The binder covers a patch of a glutaredoxin family protein from Cyanophyceae where short helices meet exposed loops, mixing aromatic rings, backbone groups and charged side chains. All structures and outcomes here come from modelling, and none has been measured.

Target: MKQIIFYTKPGCHLCEGLAEKLAQVTQVEFQLEMRDITTNPQWFTRYQYEIPVLCLLENGQEKELPRFPPRMAVAKLEEKLAGYLA

Starting antibody Fv: VH: QVQLVQSGAEVKKPGASVKVSCKASGYTFTKSSMHWVRQAPGQGLEWMGTIYIYAGITNYAQKFQGRVSMTRDTSTSTVYMELSSLRYEDTAVYYCARQDNDDDDEDAEYPKAYLDYWGQGTLVTVSS VL: QSVLTQPASVSGSPGQSITISCTGTSSNIGGNNYVSWYQQHPGKAPKLMIYEVSKRASGVSSRFSGSKSGNTASLTISGLQAEDEADYYCFSLAKNSKLVFGGGTKLTVL

Modelled complex:
């Protein structure tokens, strides 16, 4: 099963929107690990101006996925995510 | 009614340190980052670094790494910038400036990265 | 680190339009929309005028506008007035969450 890391922080409305869409995905199997960047200075410095960020975790390596526009429909998001995880 | 009030002017000798304060009022202090920007006489603005208030996480410009320290005291809504091993070229006006981290725009695609309110500036003079 | 290049000075007459450029690279201006512009009158703190390339800060006249093409951001002031005489700085996000100012442009109103 593919593992996705979701870099976020409390109060990020963009992050909440992406999380809601990911919860509606049913055609792609993955596990989601939420990472609050405010708990780790390296994550904060890296991602504070980029969140929400999704990374595919494979063989101990993180690969950032392309950004999903905030208004992308869930069906389109699911299609792209299936391609990224293939 | 956002207000940033900085400590008064300082005169220091080369090799000393200076600590400038910036007291914030009129907004939720912990929902912001504070930036420090300096301006040498007759020169442009120079970004020194930032502190994320909630967690105290700092990010410094490489030029100042190892000489600058930014801290905050949430009980007094105050940010501090300390610059050590002062040189003549550190003579400048030092500004604090707020980054509002409140995400209130539904159509935003990215977090904020601009400085909407500024302190009045603190002149630091380094002379022998 | 990256340097945002601005002209040292520009001038215009009252009522004219002028444009101030800010040129960077694909790692800053060209790579994101974190461009803002600050006005500074002599002896005063800077004031935010434009953020996110083209959005006006609260209370800023519609005479001020911002745009970006490739690695160059632009601040345009229409209907130039004496009070617009000031220094103008662009500001952008660079790599590793570092931020950078342009060198500044002195606007003179003749």
């Amino acid at each position: 099963m593919k593992q996705i890391i979701f870099y976020t922080k409390p109060g990020c409305h963009l992050c909440e929107g992406l999380a809601e869409k990911l919860a509606q995905v049913t055609q792609v199997e993955f596990q989601l690990e939420m990472r609050d960047i405010t708990t780790n200075p390296q994550w904060f410095t890296r991602y504070q101006y980029e969140i929400p960020v999704l990374c595919l975790l494979e063989n101990g390596q993180e690969k950032e996925l392309p950004r999903f526009p905030p208004r992308m429909a869930v069906a389109k998001l699911e299609e792209k995510l299936a391609g990224y995880l293939a | 009614q956002v207000q940033l009030v900085q400590s008064g002017a300082e005169v220091k000798k080369p090799g000393a340190s200076v600590k400038v304060s910036c007291k914030a009022s009129g907004y939720t202090f912990t929902k912001s980052s504070m930036h420090w920007v300096r301006q040498a006489p007759g020169q442009g603005l120079e970004w020194m670094g930032t502190i994320y208030i909630y967690a105290g996480i700092t990010n410094y410009a490489q030029k100042f790494q190892g000489r600058v320290s930014m801290t905050r005291d949430t009980s007094t809504s105050t940010v501090y910038m300390e610059l050590s091993s002062l040189r003549y070229e550190d003579t400048a006006v030092y500004y604090c400036a707020r980054q509002d981290n409140d995400d209130d725009d539904e159509d935003a695609e990215y977090p904020k990265a601009y400085l909407d309110y500024w302190g009045q500036g603190t002149l630091v003079t380094v002379s022998s | 680190q990256s340097v945002l290049t601005q002209p040292a000075s520009v001038s215009g007459s009252p009522g004219q339009s002028i444009t101030i450029s800010c040129t960077g690279t694909s790692s800053n201006i060209g790579g994101n929309n974190y461009v803002s512009w600050y006005q500074q009158h002599p002896g005063k703190a800077p004031k935010l005028m434009i953020y996110e390339v083209s959005k006006r800060a609260s209370g800023v006249s519609s005479r001020f506008s911002g745009s970006k093409s490739g690695n160059t951001a632009s601040l345009t002031i229409s209907g130039l007035q004496a009070e617009d005489e000031a220094d103008y700085y662009c500001f952008s996000l660079a790599k590793n969450s570092k931020l950078v100012f342009g060198g500044g442009t002195k606007l003179t109103v003749l």

H: and L: mark the binder's heavy and light chains, numbered sequentially rather than by an antibody scheme. Residues without these prefixes, including H13 and L14, belong to the target.

Initially, CDR-H2 rests on T38, P41 and F44, while CDR-H3 reaches H13, R67, P70 and R71. Both chains touch Y49. Each design is compared with the working design, the best so far, which changes only where stated.

## Design 1

What does H:I57Q do in CDR-H2?

Result: Predicted binding is about the same. Glutamine keeps isoleucine's packing on T38 and F44 but loses P41, while H:Y52 and H:Y54 gain contacts around P10. These changes may cancel out.

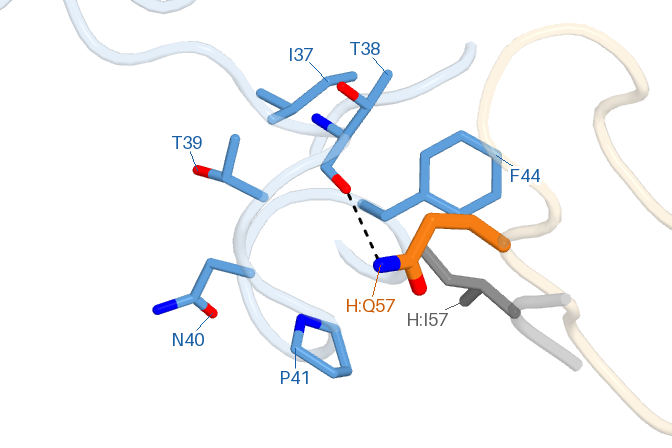
H:I57Q near T38, P41 and F44, with the old side chain gray, the new one orange and target residues blue. Here and below, any dashes link polar atoms that lie close in one sampled model; only those that persist from model to model count as bonds in the text.

## Design 2

How does H:D103E/L:N96D/L:L99F fare?

Result: It is predicted to bind more tightly and becomes the working design. In CDR-H3, the longer glutamate extends its contacts from H13 to C12 and the L14 backbone. In CDR-L3, phenylalanine packs against Y49, which leucine only grazed, while position 96 stays marginal. Extra reach and ring packing could both contribute.

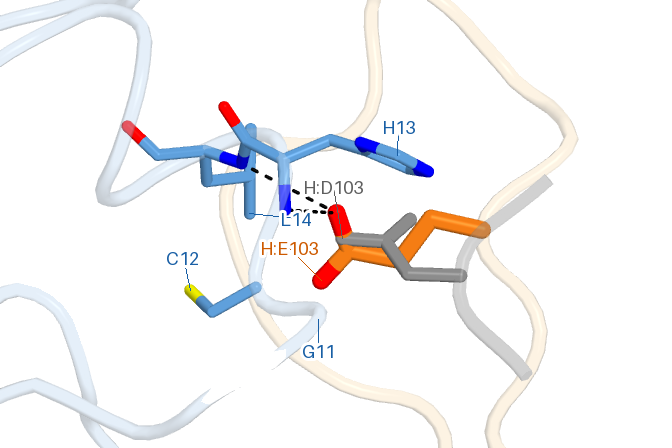
H:D103E beside C12, H13 and L14.

## Design 3

What follows from H:E103D/H:Y110W in CDR-H3?

Result: The model predicts weaker binding. Aspartate loses the hydrogen bonds to the H13 and L14 backbone, and the H:D107 salt bridge to R71 disappears. Tryptophan lies against R67 as tyrosine did. The shorter acid is a plausible cause, though it is not tested alone.

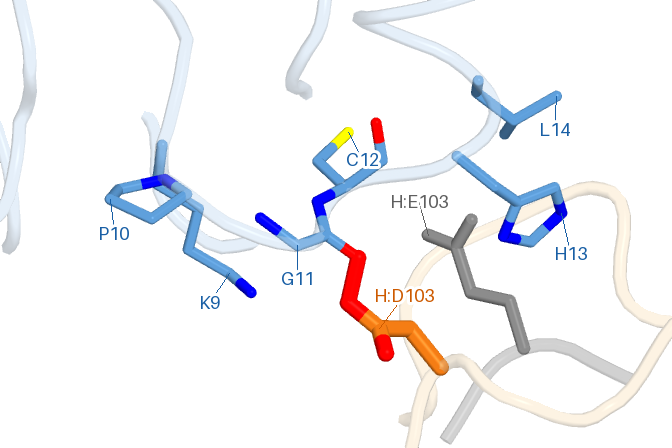
H:E103D beside G11, C12 and H13.

## Design 4

How does CDR-H3 respond to H:A108I/H:P111V?

Result: Predicted binding is far worse. Isoleucine only brushes L14, and valine retains proline's contact with Y49. Elsewhere, H:E103 shifts from H13 toward K9, and the R71 salt bridge breaks. Losing proline's rigidity or adding bulk may reshape the loop.

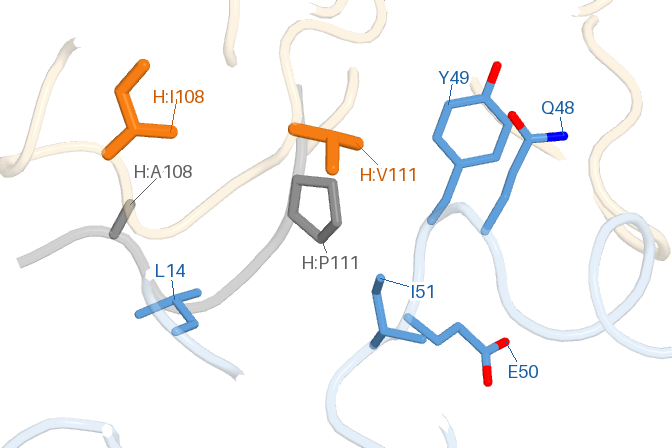
H:P111V and H:A108I near L14, Y49 and I51.

## Design 5

What happens with H:Y52D/H:Y54R in CDR-H2?

Result: The prediction hardly changes. Aspartate gives up tyrosine's contact with T38, keeps F44 and forms a salt bridge with K9. Arginine takes over the packing on P10. The new charge pair brings no net predicted gain in this combination.

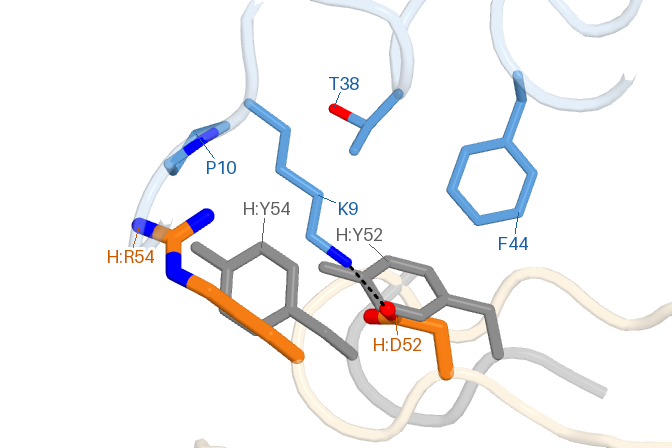
H:Y52D and H:Y54R near K9, P10 and F44.

## Design 6

What is the effect of H:Q99W in CDR-H3?

Result: This design is predicted to bind much more weakly. Tryptophan still packs on Y49 but loses glutamine's hydrogen bond to it, and H:A113 also loses contact with Y49. The site seems to suit a slim polar side chain better than a bulky ring.

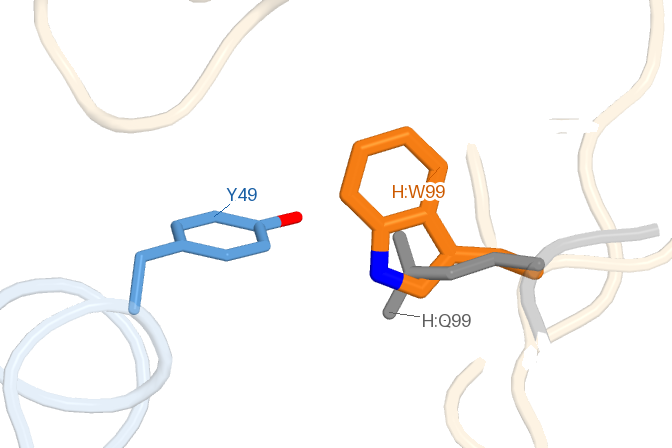
H:Q99W beside Y49.

## Design 7

Does L:D96E matter in CDR-L3?

Result: Binding is predicted to stay about level. Both acids only skim T45, so the extra length apparently finds nothing to engage.

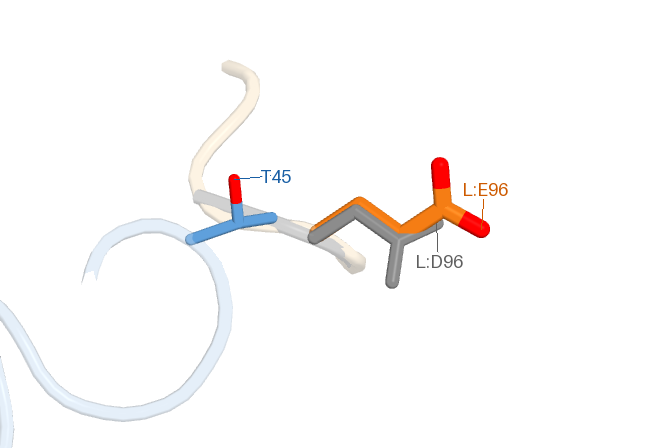
L:D96E beside T45.

## Design 8

Where does H:Y52G/H:Y54H/L:Y34F lead?

Result: It is predicted to bind far worse, and the model cannot place it reliably. The original CDR-H2 tyrosines covered T38, F44 and P10, while L:Y34 in CDR-L1 hydrogen-bonded to the Y49 backbone. Phenylalanine lacks the hydroxyl for that bond, but without a dependable structure the cause remains open.

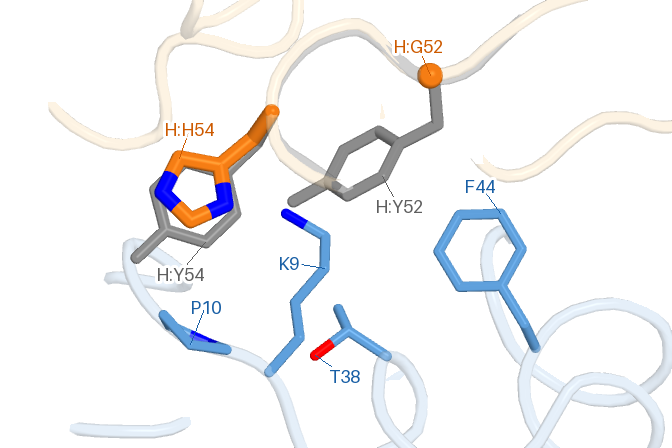
H:Y52G and H:Y54H laid onto the earlier design's pose, near P10, T38 and F44.

## Design 9

What comes of H:I57W/H:Y110F/L:S97H?

Result: Predicted binding weakens. Tryptophan spreads across T38 to P41 as well as F44, and phenylalanine stays on R67. Histidine in CDR-L3 keeps serine's hydrogen bond to the T45 backbone and adds one to E50. However, H:Y54 loses P10 and H:E103 stops packing on H13, so local gains may come at the expense of the overall fit.

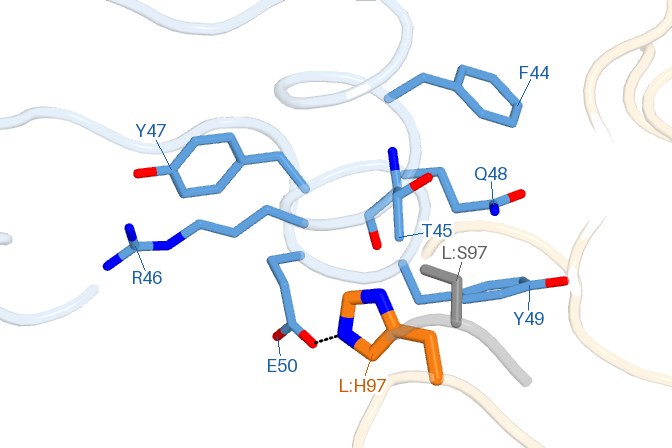
L:S97H near T45, R46, Y49 and E50.

## Design 10

What does H:Y52D do alone?

Result: Tighter binding is predicted, and the mutation joins the working design. Aspartate retains F44, while H:Y54 and H:A55 take over the contact with T38 and H:E103 settles against L14. No K9 salt bridge appears, so the smaller side chain may simply let the loop sit closer. By comparison, H:Y54R seems to cancel this benefit in design 5.

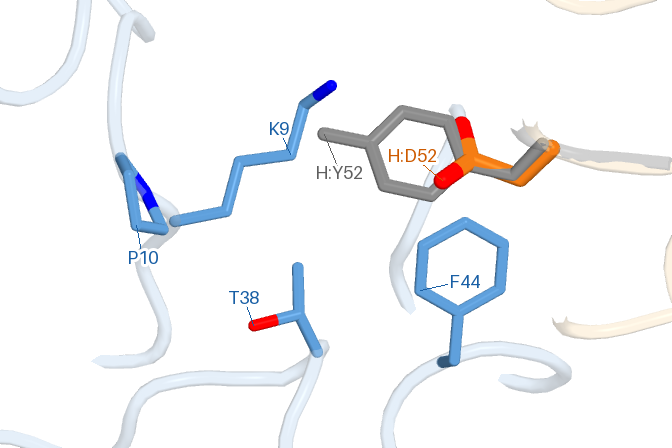
H:Y52D near K9, T38 and F44.

## Design 11

How does H:P111A affect CDR-H3?

Result: The design is predicted to bind worse. Proline lies against Y49, E50 and I51, whereas alanine just grazes Y49. H:E103 also loses its hold on L14. Proline probably both fills this space and steadies the loop.

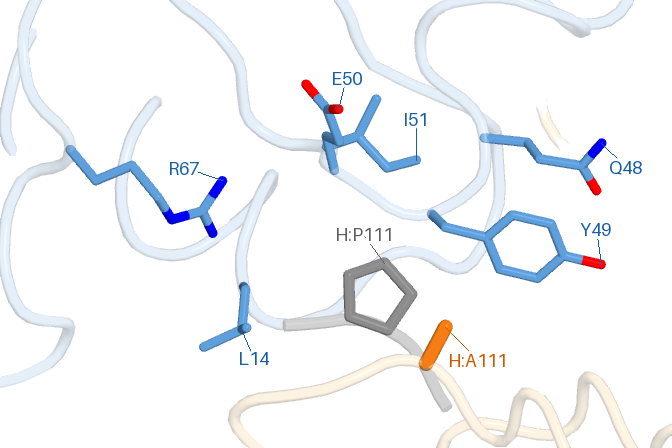
H:P111A near Y49, E50 and I51.

## Design 12

What about H:K112I, next along the loop?

Result: There is little predicted difference. Neither side chain makes much contact with Y49. H:E103 loses some contacts around H13, which the outcome does not reflect.

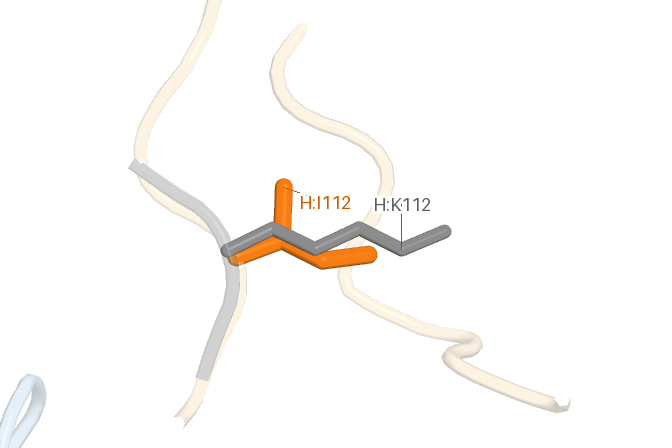
H:K112I, with no target residue close enough to draw.

## Design 13

What happens when H:E103D/L:F99L restores two starting residues?

Result: The pair is predicted to bind more weakly. Aspartate still engages H13 but no longer reaches L14, and leucine largely loses the packing on Y49. This supports the reading of design 2 without separating the two effects.

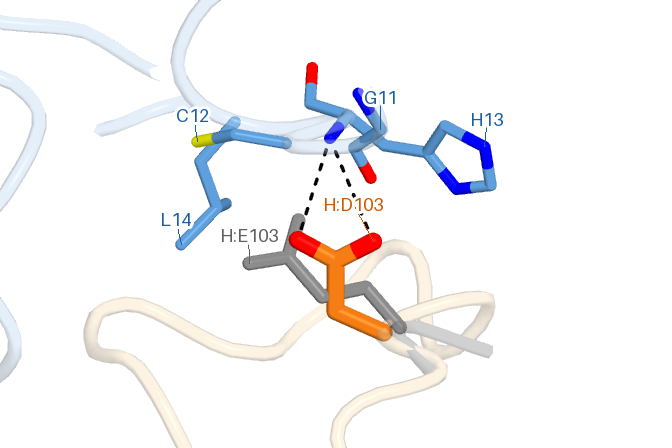
H:E103D beside C12, H13 and L14.

## Design 14

How does H:E109G/H:Y110L/L:F99Y perform?

Result: Much weaker binding is predicted. The CDR-H3 mutations give up the backbone hydrogen bond to R67 and the packing on R67 and P70, and the R71 salt bridge goes too. Tyrosine gains a hydrogen bond to Y49, apparently too little to compensate. Glycine's flexibility may help the loop drift.

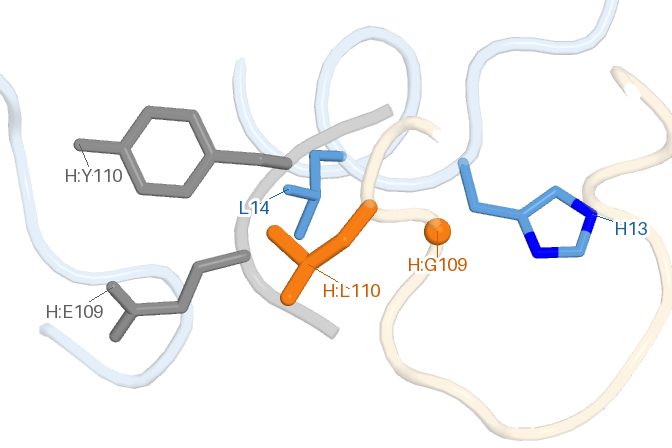
H:E109G and H:Y110L near H13 and L14, with the old binder laid onto the new pose.

## Design 15

What does H:K31S/L:Y34R change?

Result: It is predicted to bind better, and both mutations enter the working design. In CDR-L1, arginine keeps the hydrogen bond to the Y49 backbone and trades ring packing for a salt bridge with E50. Position 31 in CDR-H1 has no stable contact either way. The charge pair is the likelier explanation, although it is not isolated.

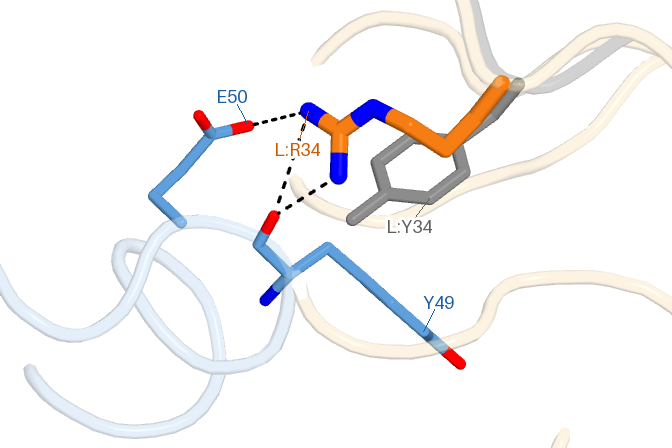
L:Y34R beside Y49 and E50.

## Design 16

What is the outcome of H:H35W/H:Q99V/L:S97I?

Result: The prediction is for worse binding. Tryptophan in CDR-H1 packs on Y49 and hydrogen-bonds to it, where histidine was barely in contact. But valine loses glutamine's hold on Y49, and isoleucine loses the bond to the T45 backbone. These polar losses may outweigh the gain.

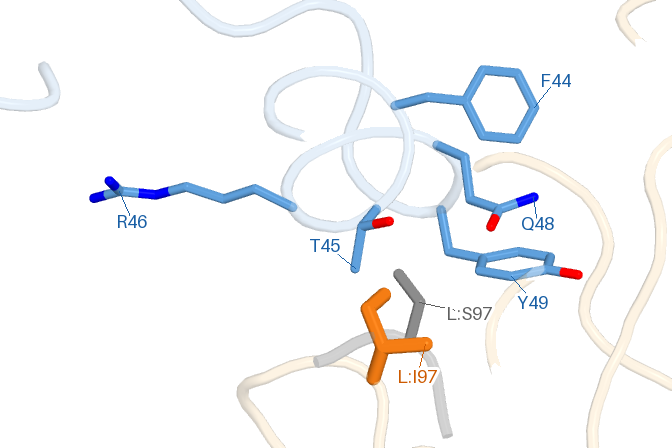
L:S97I near T45, R46 and Y49.

## Design 17

How does H:Q99T/H:E109Y work out in CDR-H3?

Result: Binding is predicted to weaken. Tyrosine preserves the backbone bond to R67 and extends the packing from P70 to R67 and P69. Threonine is polar but seems too short to hold Y49, and H:E103 loses its bond to the L14 backbone.

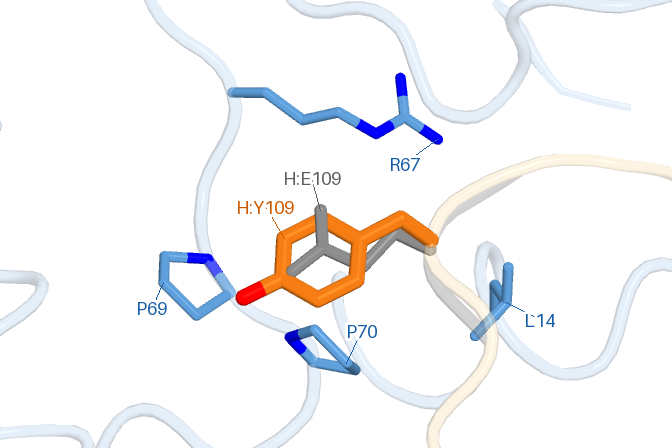
H:E109Y near R67, P69 and P70.

## Design 18

What follows from H:P111L/L:S97T?

Result: This pair is predicted to bind far more weakly. Leucine keeps I51 but loses Y49 and E50. Threonine preserves the bond to the T45 backbone, while its packing moves from Q48 to T45. Given design 11, losing proline is the stronger suspect.

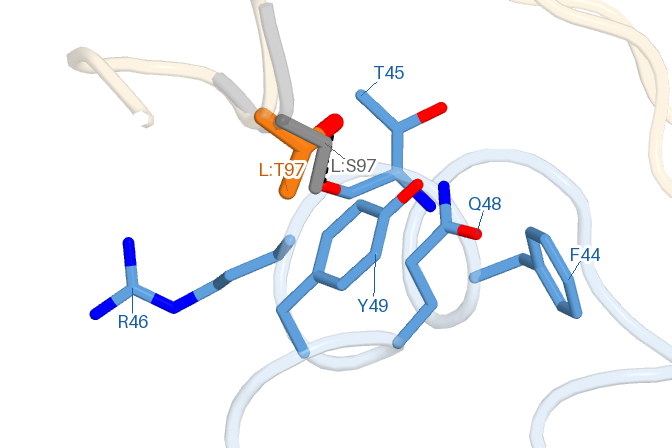
L:S97T near T45, Q48 and Y49.

## The final design

Design 15 is the best overall, carrying H:K31S/H:Y52D/H:D103E/L:Y34R/L:N96D/L:L99F. It is predicted to bind far better than the start, with a confidently modelled interface.

Final sequence: VH: QVQLVQSGAEVKKPGASVKVSCKASGYTFTSSSMHWVRQAPGQGLEWMGTIDIYAGITNYAQKFQGRVSMTRDTSTSTVYMELSSLRYEDTAVYYCARQDNDEDDEDAEYPKAYLDYWGQGTLVTVSS VL: QSVLTQPASVSGSPGQSITISCTGTSSNIGGNNRVSWYQQHPGKAPKLMIYEVSKRASGVSSRFSGSKSGNTASLTISGLQAEDEADYYCFSLAKDSKFVFGGGTKLTVL

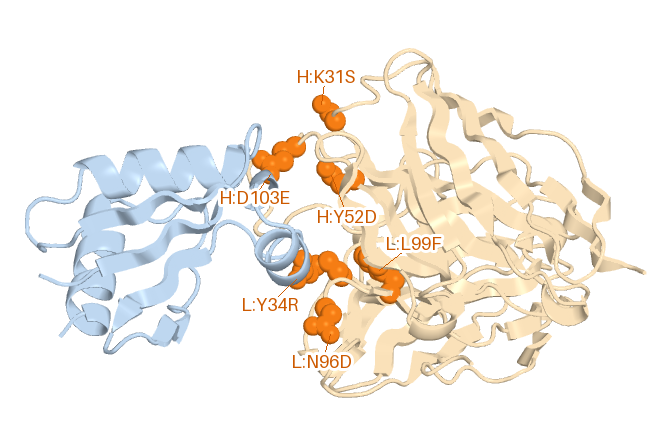
The final complex, with the target pale blue, the binder pale orange and side chains that differ from the start as orange spheres.

## What this target wants

The predictions favor surrounding Y49 with a slim hydrogen-bonding glutamine at H:99, a rigid proline at H:111 and an aromatic ring at L:99. Nearby, they favor arginine at L:34 opposite E50, and a small polar serine at L:97 against the T45 backbone.

Toward the edges, the favored arrangement has glutamate at H:103 reaching the H13 and L14 backbone, H:D107 paired with R71, and H:E109 and H:Y110 lying along P70 and R67. Aspartate at H:52 suits F44, with H:Y54 covering P10 and T38. Several of these preferences rest on combined mutations and remain inferences.

Avoid replacing H:P111 or H:Q99, shortening H:E103, or giving up the R67 contacts, since every design that does so is predicted to bind worse. Larger side chains can add contacts without improving predicted binding, so check what the rest of the interface loses.